# Mutating a minibinder against a DUF86 domain-containing protein

The target is a DUF86 domain-containing protein from the Microgenomates group, and the sequence used here may be a single domain of it.

Target sequence: MKKIPTPYLEDILKSIQLIEAYLEKIDKNKQIFEADTEKQDSIIRRLEIIGEATKRLRTDFTDQFANIPWRKMTGMRDVLIHDYDEVDLELVWNVVIDELPELKRSINKIIAADSSI

Its binding site is largely helical and rich in charged side chains, with loops at the edges. Facing it is a 68-residue minibinder with two helices.

Starting binder sequence: SLEELYDEVESADDNVFFAARAVQRMIKKEGNGEIKEKLKELFKELIEEDRKFMDILAIIKDLIDEAQ

Modelled complex:
């Protein structure tokens, strides 16, 4: 039986949960986010960790869950902190508000399905 | 424990990443010239160090996985 990469999936979940906590501290307010460099750096760092954890996932695992945007996740670091130019904060905000909640749900379903086997 | 080691290394890498971000913001403020070019070189060094830390974290994660 092929082993689910639970440690890497848990890193992704932990990072999403940290991002959610940071967002709650700024009341999910985009304007506060745009002015708070500490929250910006913390959130960007967690997104980088998500991307790196995703890079460690084997292709035969990620092919089983094609609905999850693995390729977008693996490119996260290069999109966010590729170059000395300033990070695209609009992109960061859109990812954390619009995309991470569904990603969290999808990862939780994978872990739950494995325990039922 | 391997989990404690992972947390310590991750914490050290957080600081490397935050330093890279601080340098990145300084590059934006700095006018064209020698200082700006040296800051760009420093940024590249910090990002490379962050990558090395990420590789170490992955090794530790694999060891944790092997111990289960």
């Amino acid at each position: 039986m092929k082993k689910i990469p639970t440690p890497y999936l848990e890193d992704i979940l932990k990072s999403i949960q940290l991002i959610e906590a940071y967002l709650e501290k700024i009341d999910k307010n985009k304007q506060i986010f745009e002015a708070d460099t500490e929250k910006q750096d913390s959130i960007i760092r967690r997104l980088e960790i998500i991307g790196e954890a995703t890079k460690r996932l084997r292709t035969d695992f990620t092919d089983q869950f094609a609905n999850i945007p693995w390729r977008k996740m693996t490119g996260m670091r290069d999109v966010l902190i590729h170059d000395y130019d300033e990070v695209d904060l609009e992109l960061v905000w859109n990812v954390v508000i619009d995309e991470l909640p569904e990603l969290k749900r999808s990862i939780n379903k994978i872990i739950a399905a494995d325990s039922s086997i | 424990s391997l989990e404690e080691l992972y947390d310590e290394v991750e914490s050290a890498d957080d600081n490397v990443f935050f330093a890279a971000r601080a340098v990145q913001r300084m590059i934006k403020k700095e006018g064209n010239g020698e200082i700006k070019e040296k800051l760009k070189e420093l940024f590249k060094e910090l990002i490379e160090e962050d990558r090395k830390f990420m590789d170490i974290l992955a090794i530790i994660k694999d060891l944790i996985d092997e111990a289960q």

The site runs from target Lys3, Pro7 and Tyr8, through a charged stretch that includes Asp41, Arg45, Arg46 and Glu48, to a loop carrying Ile81, Tyr84 and Glu86. All structures and binding changes here come from computation, not from laboratory measurement. Each variant is made from the best design so far, called the parent.

## Alanine 58 to methionine

Binder Ala58, in helix 2, rests against target Arg56 and makes a backbone hydrogen bond to target Tyr8. If methionine goes in here, is the complex more or less stable?

Result: About equally stable, by prediction, so the parent stays. Methionine touches target Tyr8, Glu52 and Arg56, but the hydrogen bond is gone. The added packing may simply offset that loss.

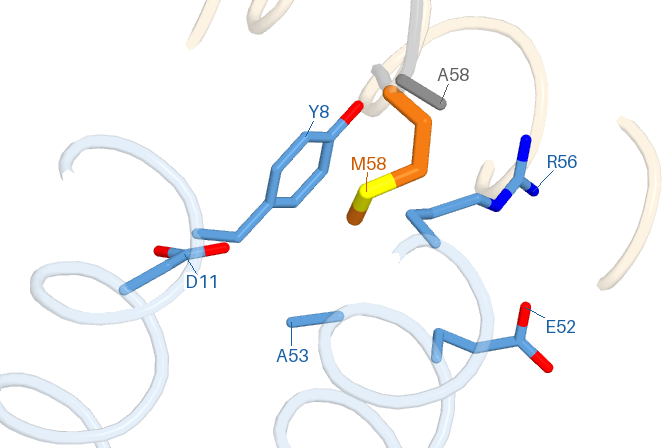
Alanine 58 to methionine near target Tyr8, Glu52 and Arg56, with the old side chain gray, the new one orange and target residues blue. Each close-up shows one of several predicted models, with close polar atoms joined by dashes; the text follows the consensus of the predictions, so the two can differ.

## Aspartate 50 to histidine and lysine 61 to leucine

In helix 2, binder Asp50 forms salt bridges with target Arg45 and Arg77 but lies near the like-charged Glu48. Binder Lys61 lies against target Pro7 and Tyr8 and pairs with Asp11. Is this variant a tighter or a looser binder than the parent?

Result: Tighter, as predicted here, and both mutations are carried forward. His50 hydrogen-bonds to target Glu48, while Leu61 fits against target Pro7, Tyr8 and Asp11. Relief of charge repulsion and a nonpolar partner for two rings may outweigh the lost salt bridges, though neither mutation can be credited alone.

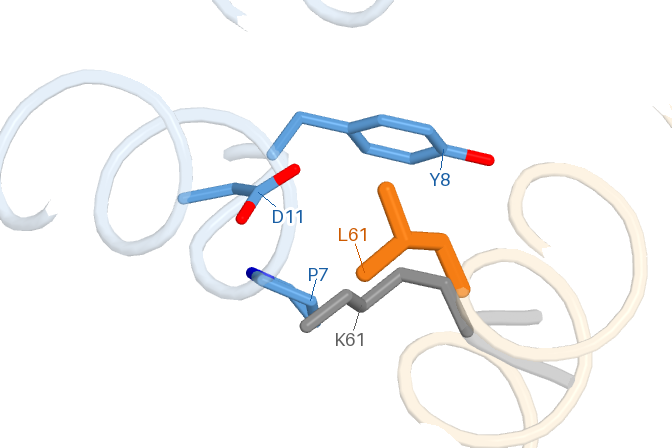
Lysine 61 to leucine, with target Pro7, Tyr8 and Asp11.

## Lysine 28 to phenylalanine and lysine 44 to arginine

Binder Lys28, in helix 1, forms a salt bridge with target Glu86, while binder Lys44, in helix 2, has no steady partner. Does the variant gain or lose affinity?

Result: It loses a great deal of predicted affinity. The binder shifts, Phe28 meets target Asp85, and Arg44 remains unengaged. Removing a positive charge beside an acidic loop is a plausible cause, but the arginine may contribute.

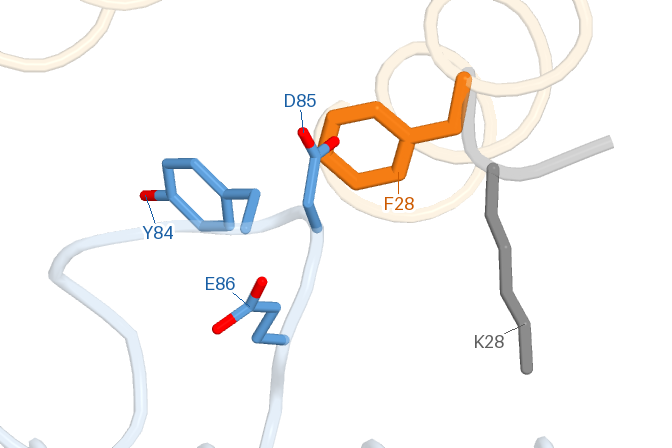
Lysine 28 to phenylalanine, with target Tyr84, Asp85 and Glu86.

## Tyrosine 6 to histidine

Binder Tyr6, early in helix 1, touches target Asp11 and hydrogen-bonds to it. Does histidine here do anything to binding at all?

Result: Yes, it strengthens predicted binding, and this variant becomes the parent. His6 only grazes target Asp11. Elsewhere, binder Arg51 no longer sits near the like-charged target Arg77, which might help, but the local contacts do not explain the gain.

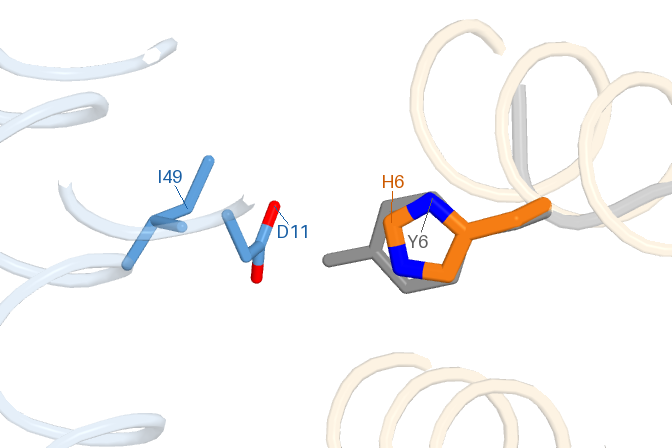
Tyrosine 6 to histidine, with target Asp11 and Ile49.

## Isoleucine 64 to methionine

Binder Ile64, late in helix 2, leans on target Pro7. With methionine in its place, is the complex more or less stable?

Result: About equally stable in the model, and the parent is retained. Met64 also reaches target Pro7, although binder Asp65 loses its salt bridge to target Lys3. Either nonpolar side chain seems adequate beside the proline.

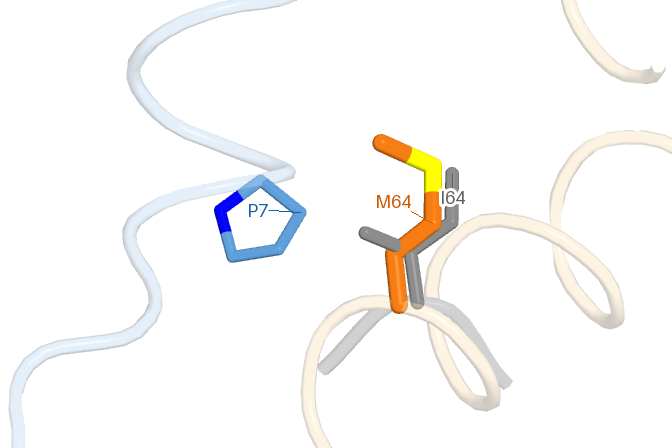
Isoleucine 64 to methionine, with target Pro7.

## Isoleucine 47 to methionine and aspartate 65 to tyrosine

In helix 2, binder Ile47 contacts target Ile81. Binder Asp65 touches target Pro7 and holds Lys3 through a salt bridge and a backbone hydrogen bond. Does this variant bind more tightly or more loosely?

Result: Neither; computed affinity roughly matches the parent, which stays. Met47 keeps the contact with target Ile81. Tyr65 hydrogen-bonds to target Lys3 and lies along Pro5 and Pro7, perhaps compensating for the missing charge.

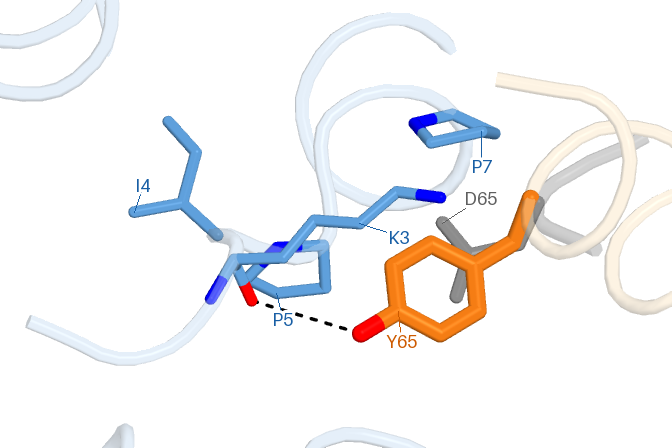
Aspartate 65 to tyrosine, with target Lys3, Pro5 and Pro7.

## Histidine 6 to leucine and phenylalanine 17 to methionine

In helix 1, binder His6 brushes target Asp11, while binder Phe17 nestles among target Ile44, Arg45, Glu48 and Ile81. Is affinity gained or lost?

Result: Lost, by a wide predicted margin. Leu6 finds no lasting contact, and Met17 reaches only target Arg45 and Ile81. A flexible chain probably covers this patch less well than a broad ring, though the two mutations are not separated.

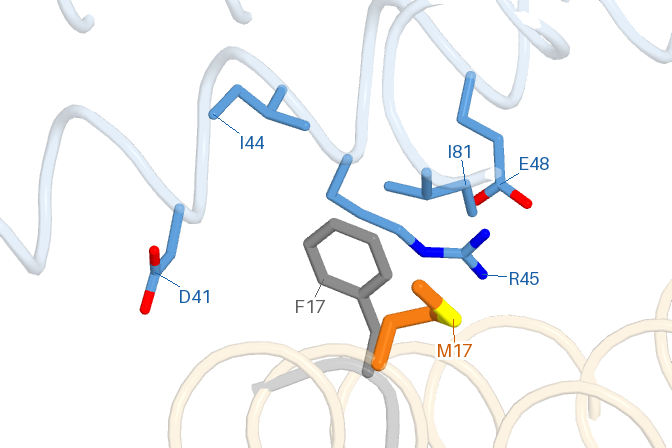
Phenylalanine 17 to methionine, with target Ile44, Arg45, Glu48 and Ile81.

## Isoleucine 47 to phenylalanine and arginine 51 to methionine

Along helix 2, binder Ile47 rests on target Ile81, and binder Arg51 just reaches target His82. Do these mutations affect binding at all?

Result: Not really; they are predicted to be neutral and are not kept. Phe47 still meets target Ile81, and Met51 lies against target Arg77. Binder position 47 appears to accept several hydrophobic shapes.

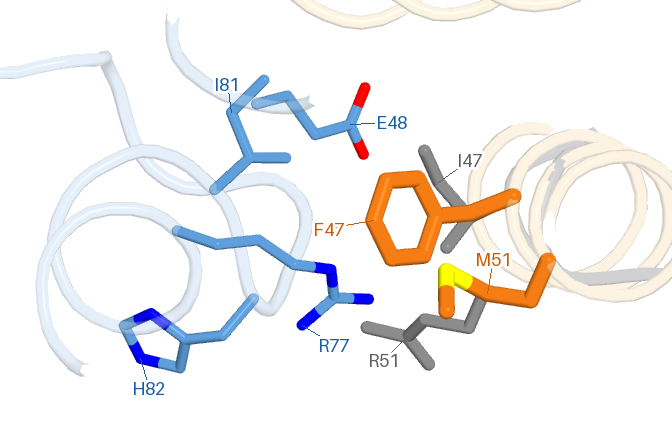
Isoleucine 47 to phenylalanine and arginine 51 to methionine, with target Arg77, Ile81 and His82.

## Isoleucine 59 to glutamate and aspartate 65 to tyrosine

Binder Ile59, in helix 2, makes no consistent contact with the target, whereas binder Asp65 engages target Lys3 and Pro7. If both mutations go in, is the complex more or less stable?

Result: Far less stable, by prediction. Glu59 stays off the target, and Tyr65 touches only target Pro7. Since the same tyrosine is tolerated in an earlier variant, suspicion falls on the glutamate, which might disturb the binder's own packing.

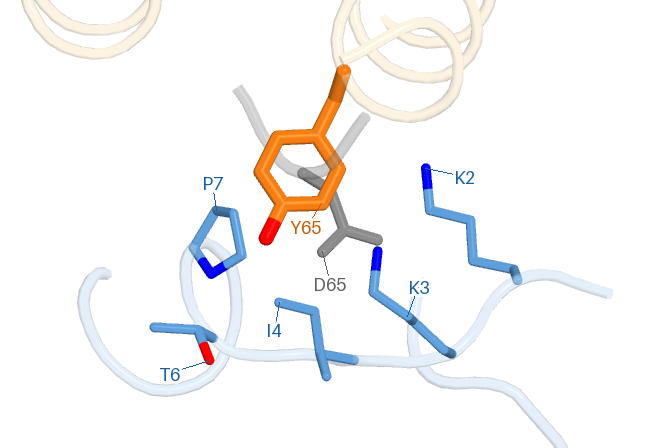
Aspartate 65 to tyrosine, with target Lys3, Ile4 and Pro7.

## Glutamine 68 to isoleucine

Binder Gln68, in the terminal loop, touches target Pro7 and makes a backbone hydrogen bond to target Lys3. Is the isoleucine variant a tighter or a looser binder?

Result: Much looser in the model. Ile68 has no steady partner, the binder repositions, and its Phe17 loses target Ile81. The glutamine may help hold this end in place, although a backbone bond alone does not explain why the side chain matters.

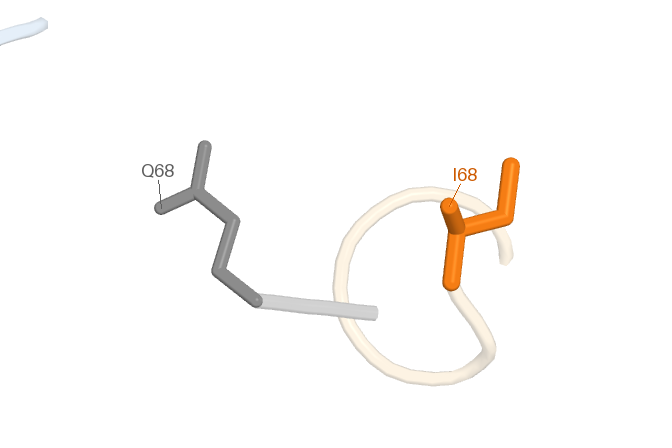
Glutamine 68 to isoleucine, with the parent laid onto the variant's pose and no target residue near enough to draw.

## Arginine 25 to glutamine and lysine 28 to histidine

In helix 1, binder Arg25 touches target Thr37 and pairs with Asp41, while binder Lys28 pairs with target Glu86. Does the variant gain or lose affinity?

Result: It is expected to lose heavily. The binder cannot be placed reliably, so no new contacts can be described. Giving up two positive charges that face acidic residues is a likely reason.

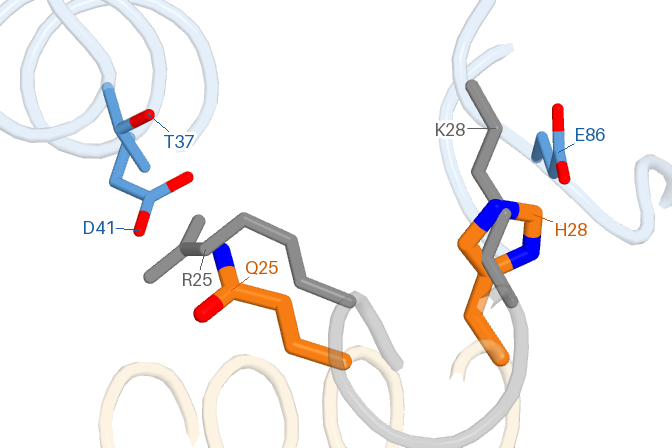
Arginine 25 to glutamine and lysine 28 to histidine, with target Thr37, Asp41 and Glu86.

## Aspartate 14 to valine and leucine 61 to phenylalanine

Binder Asp14, in helix 1, bridges target Arg45 and Arg46. Binder Leu61, in helix 2, contacts target Pro7, Tyr8 and Asp11. Does this pair do anything to binding?

Result: Yes, it sharply weakens predicted binding. Val14 merely touches target Arg45, while Phe61 keeps leucine's partners. The lost salt bridges seem the likelier cause, though the bulkier ring may also carry a cost.

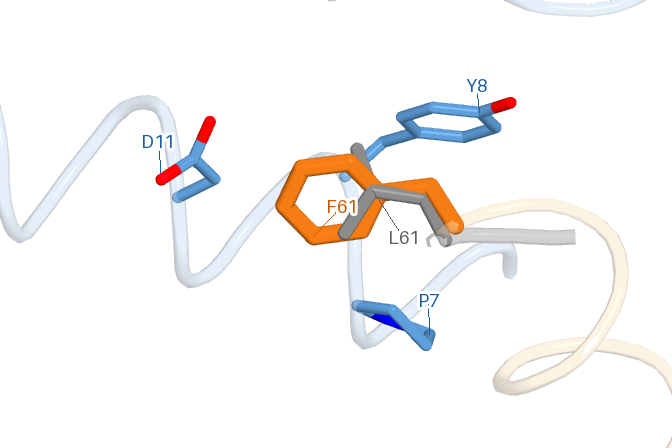
Leucine 61 to phenylalanine, with target Pro7, Tyr8 and Asp11.

## Alanine 58 to glutamine

In the current parent, Ala58 of helix 2 sits against target Arg56. With glutamine there, is the complex more or less stable?

Result: Much less stable, as computed. Gln58 still touches target Arg56, but the binder moves and its Asp7 loses a salt bridge to target Lys14. Methionine is tolerated here in the starting design, so polarity is a more plausible problem than size.

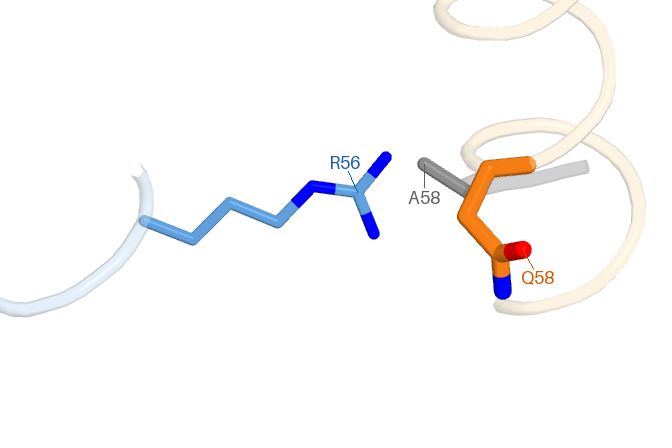
Alanine 58 to glutamine beside target Arg56, with the parent laid onto the variant's pose.

## Lysine 28 to leucine and leucine 61 to tyrosine

Binder Lys28 pairs with target Glu86 at one end of the site, and binder Leu61 covers target Pro7, Tyr8 and Asp11 at the other. Is this variant tighter or looser than the parent?

Result: Looser, by prediction. Leu28 touches target Glu86 without a salt bridge, while Tyr61 keeps the old contacts and adds a hydrogen bond to target Asp11. That bond may not repay the lost charge pair, or the ring may itself fit less well.

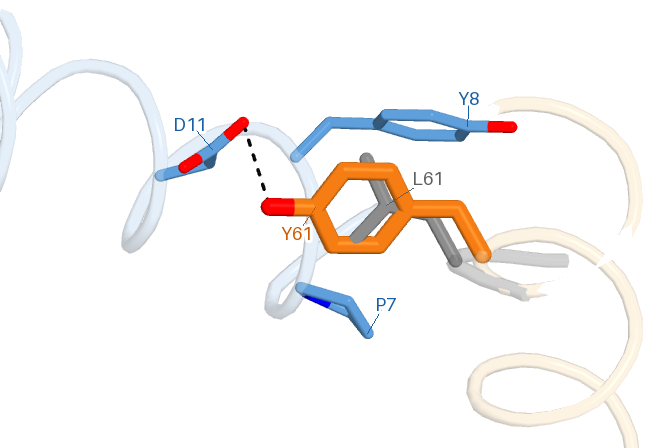
Leucine 61 to tyrosine, with target Pro7, Tyr8 and Asp11.

## Lysine 44 to arginine and methionine 54 to isoleucine

In helix 2, binder Lys44 now skims target Tyr84, and binder Met54 lies across target Glu48 and Glu52. Is affinity gained or lost?

Result: Predicted affinity falls steeply. Arg44 settles against target Tyr84, but Ile54 only brushes target Glu52 and Arg56, and binder Phe43 loses target Ile81 and Asp83. Branched isoleucine may lack methionine's reach, yet the arginine also appears in an earlier large loss and cannot be cleared.

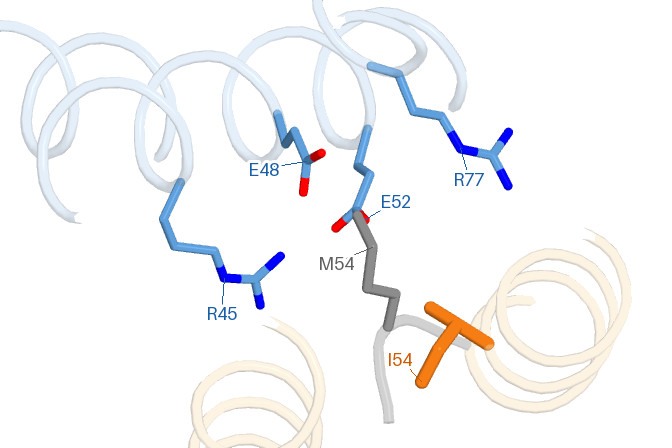
Methionine 54 to isoleucine, with target Arg45, Glu48, Glu52 and Arg77.

## Phenylalanine 17 to methionine and arginine 21 to glutamate

Binder Phe17 contacts target Ile44, Arg45, Glu48 and Ile81. One turn along helix 1, binder Arg21 touches target Ile81 and pairs with Asp41. Do these mutations change binding at all?

Result: Yes, modelled binding is far weaker, and no dependable arrangement of the complex emerges. Glutamate would probably repel target Asp41, and losing the neighbouring ring may compound the damage.

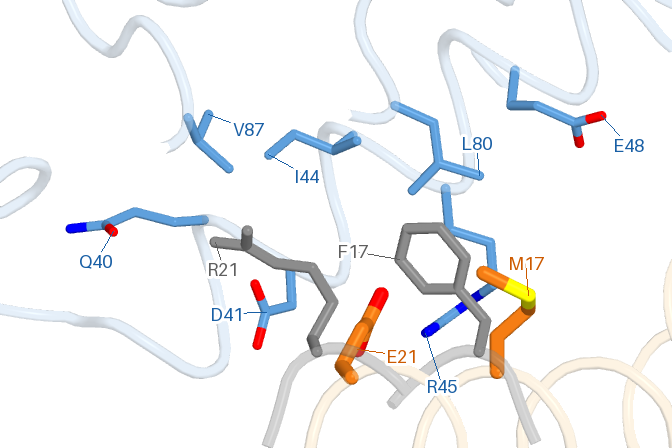
Phenylalanine 17 to methionine and arginine 21 to glutamate, with target Asp41, Ile44, Arg45 and Glu48.

## Aspartate 55 to glutamate

Binder Asp55, in helix 2, forms a salt bridge with target Arg56 while lying near target Glu52. Does the longer acid make the complex more or less stable?

Result: Predicted stability is about the same, so the parent stands. Glu55 keeps both the attraction and the like-charge neighbour, apparently leaving the balance unchanged.

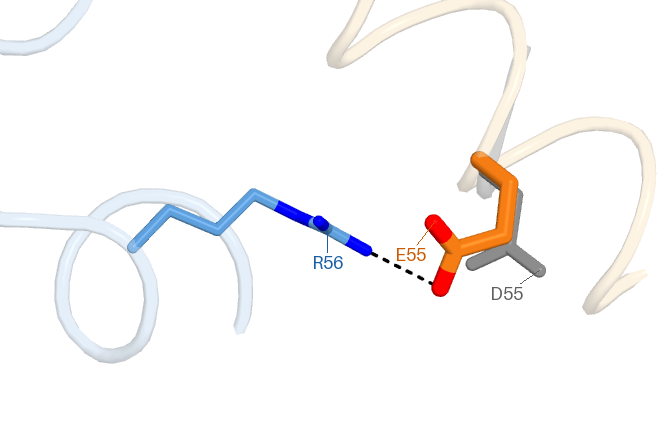
Aspartate 55 to glutamate, with target Arg56.

## Asparagine 15 to lysine

Binder Asn15, in helix 1, has no regular partner on the target. Is the lysine variant a tighter or a looser binder?

Result: Neither; expected affinity is close to the parent's, and the mutation is not kept. Lys15 also stays clear of the target, which presumably explains why its charge matters little.

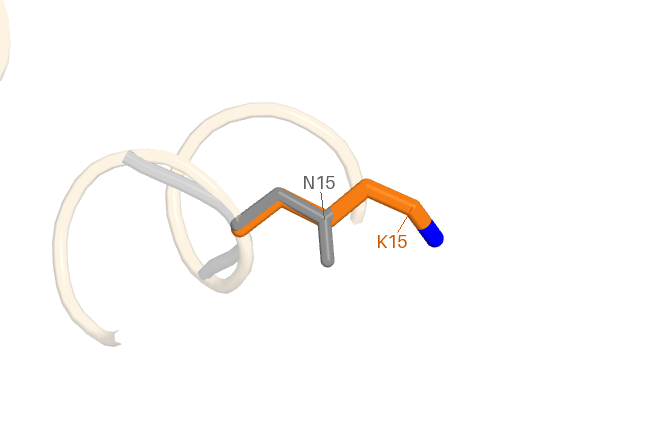
Asparagine 15 to lysine, with no target residue near enough to draw.

## Phenylalanine 17 to arginine and alanine 58 to isoleucine

Binder Phe17, in helix 1, sits among target Ile44, Arg45, Glu48 and Ile81, and binder Ala58, in helix 2, meets target Arg56. Does the variant gain or lose affinity?

Result: It loses much of its predicted affinity, and its position on the target is uncertain. Arginine probably suits neither the target's isoleucines nor its Arg45, although binder Ile58 may share the blame.

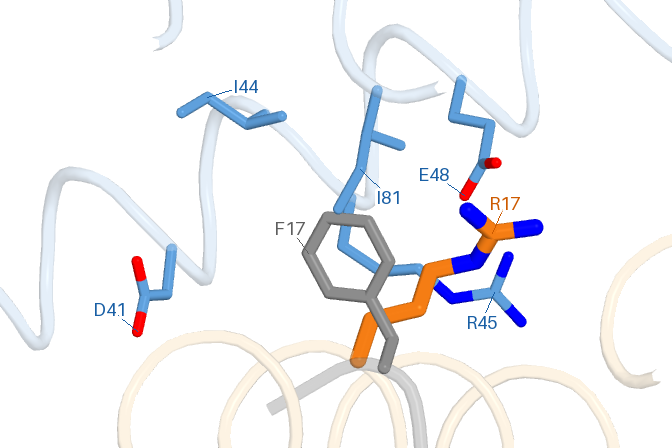
Phenylalanine 17 to arginine near target Ile44, Arg45, Glu48 and Ile81, with the variant laid onto the parent's pose.

## What this target wants from a binder

The best design carries tyrosine 6 to histidine, aspartate 50 to histidine and lysine 61 to leucine. It is predicted to bind far better than the starting design, with a confidently modelled interface.

Final binder sequence: SLEELHDEVESADDNVFFAARAVQRMIKKEGNGEIKEKLKELFKELIEEHRKFMDILAIILDLIDEAQ

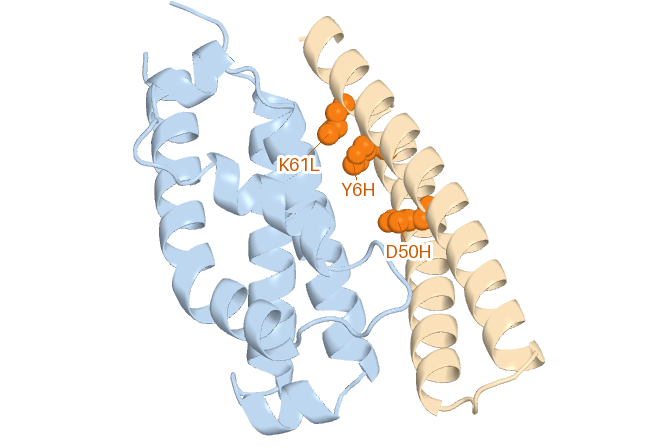
The whole final complex, with the target pale blue, the binder pale orange and the side chains that differ from the start as orange spheres.

On binder helix 1, the predictions favor an aromatic ring flanked by complementary charges. Phe17 covers target Ile44 and Ile81. Acids at binder positions 10, 13 and 14 face target Arg45 and Arg46, while bases at binder positions 21, 25 and 28 face target Asp41 and Glu86. Histidine is preferred to tyrosine at position 6, for unclear reasons.

On helix 2, they favor His50 beside target Glu48 together with Leu61 against target Pro7 and Tyr8. They also favor retaining binder Phe43 against the target loop, the long Met54 and, beyond the helix, Gln68. Binder positions 47 and 64 accept other hydrophobic side chains, and position 55 accepts either acid.

The predictions argue against removing or reversing the binder's charges at positions 14, 21, 25 and 28, replacing Phe17, or introducing Ile54 or Glu59. These warnings rest on paired mutations, so the blame is inferred. The clearest substitutions to avoid are glutamine at binder position 58 and isoleucine at position 68, each of which causes a large predicted loss on its own.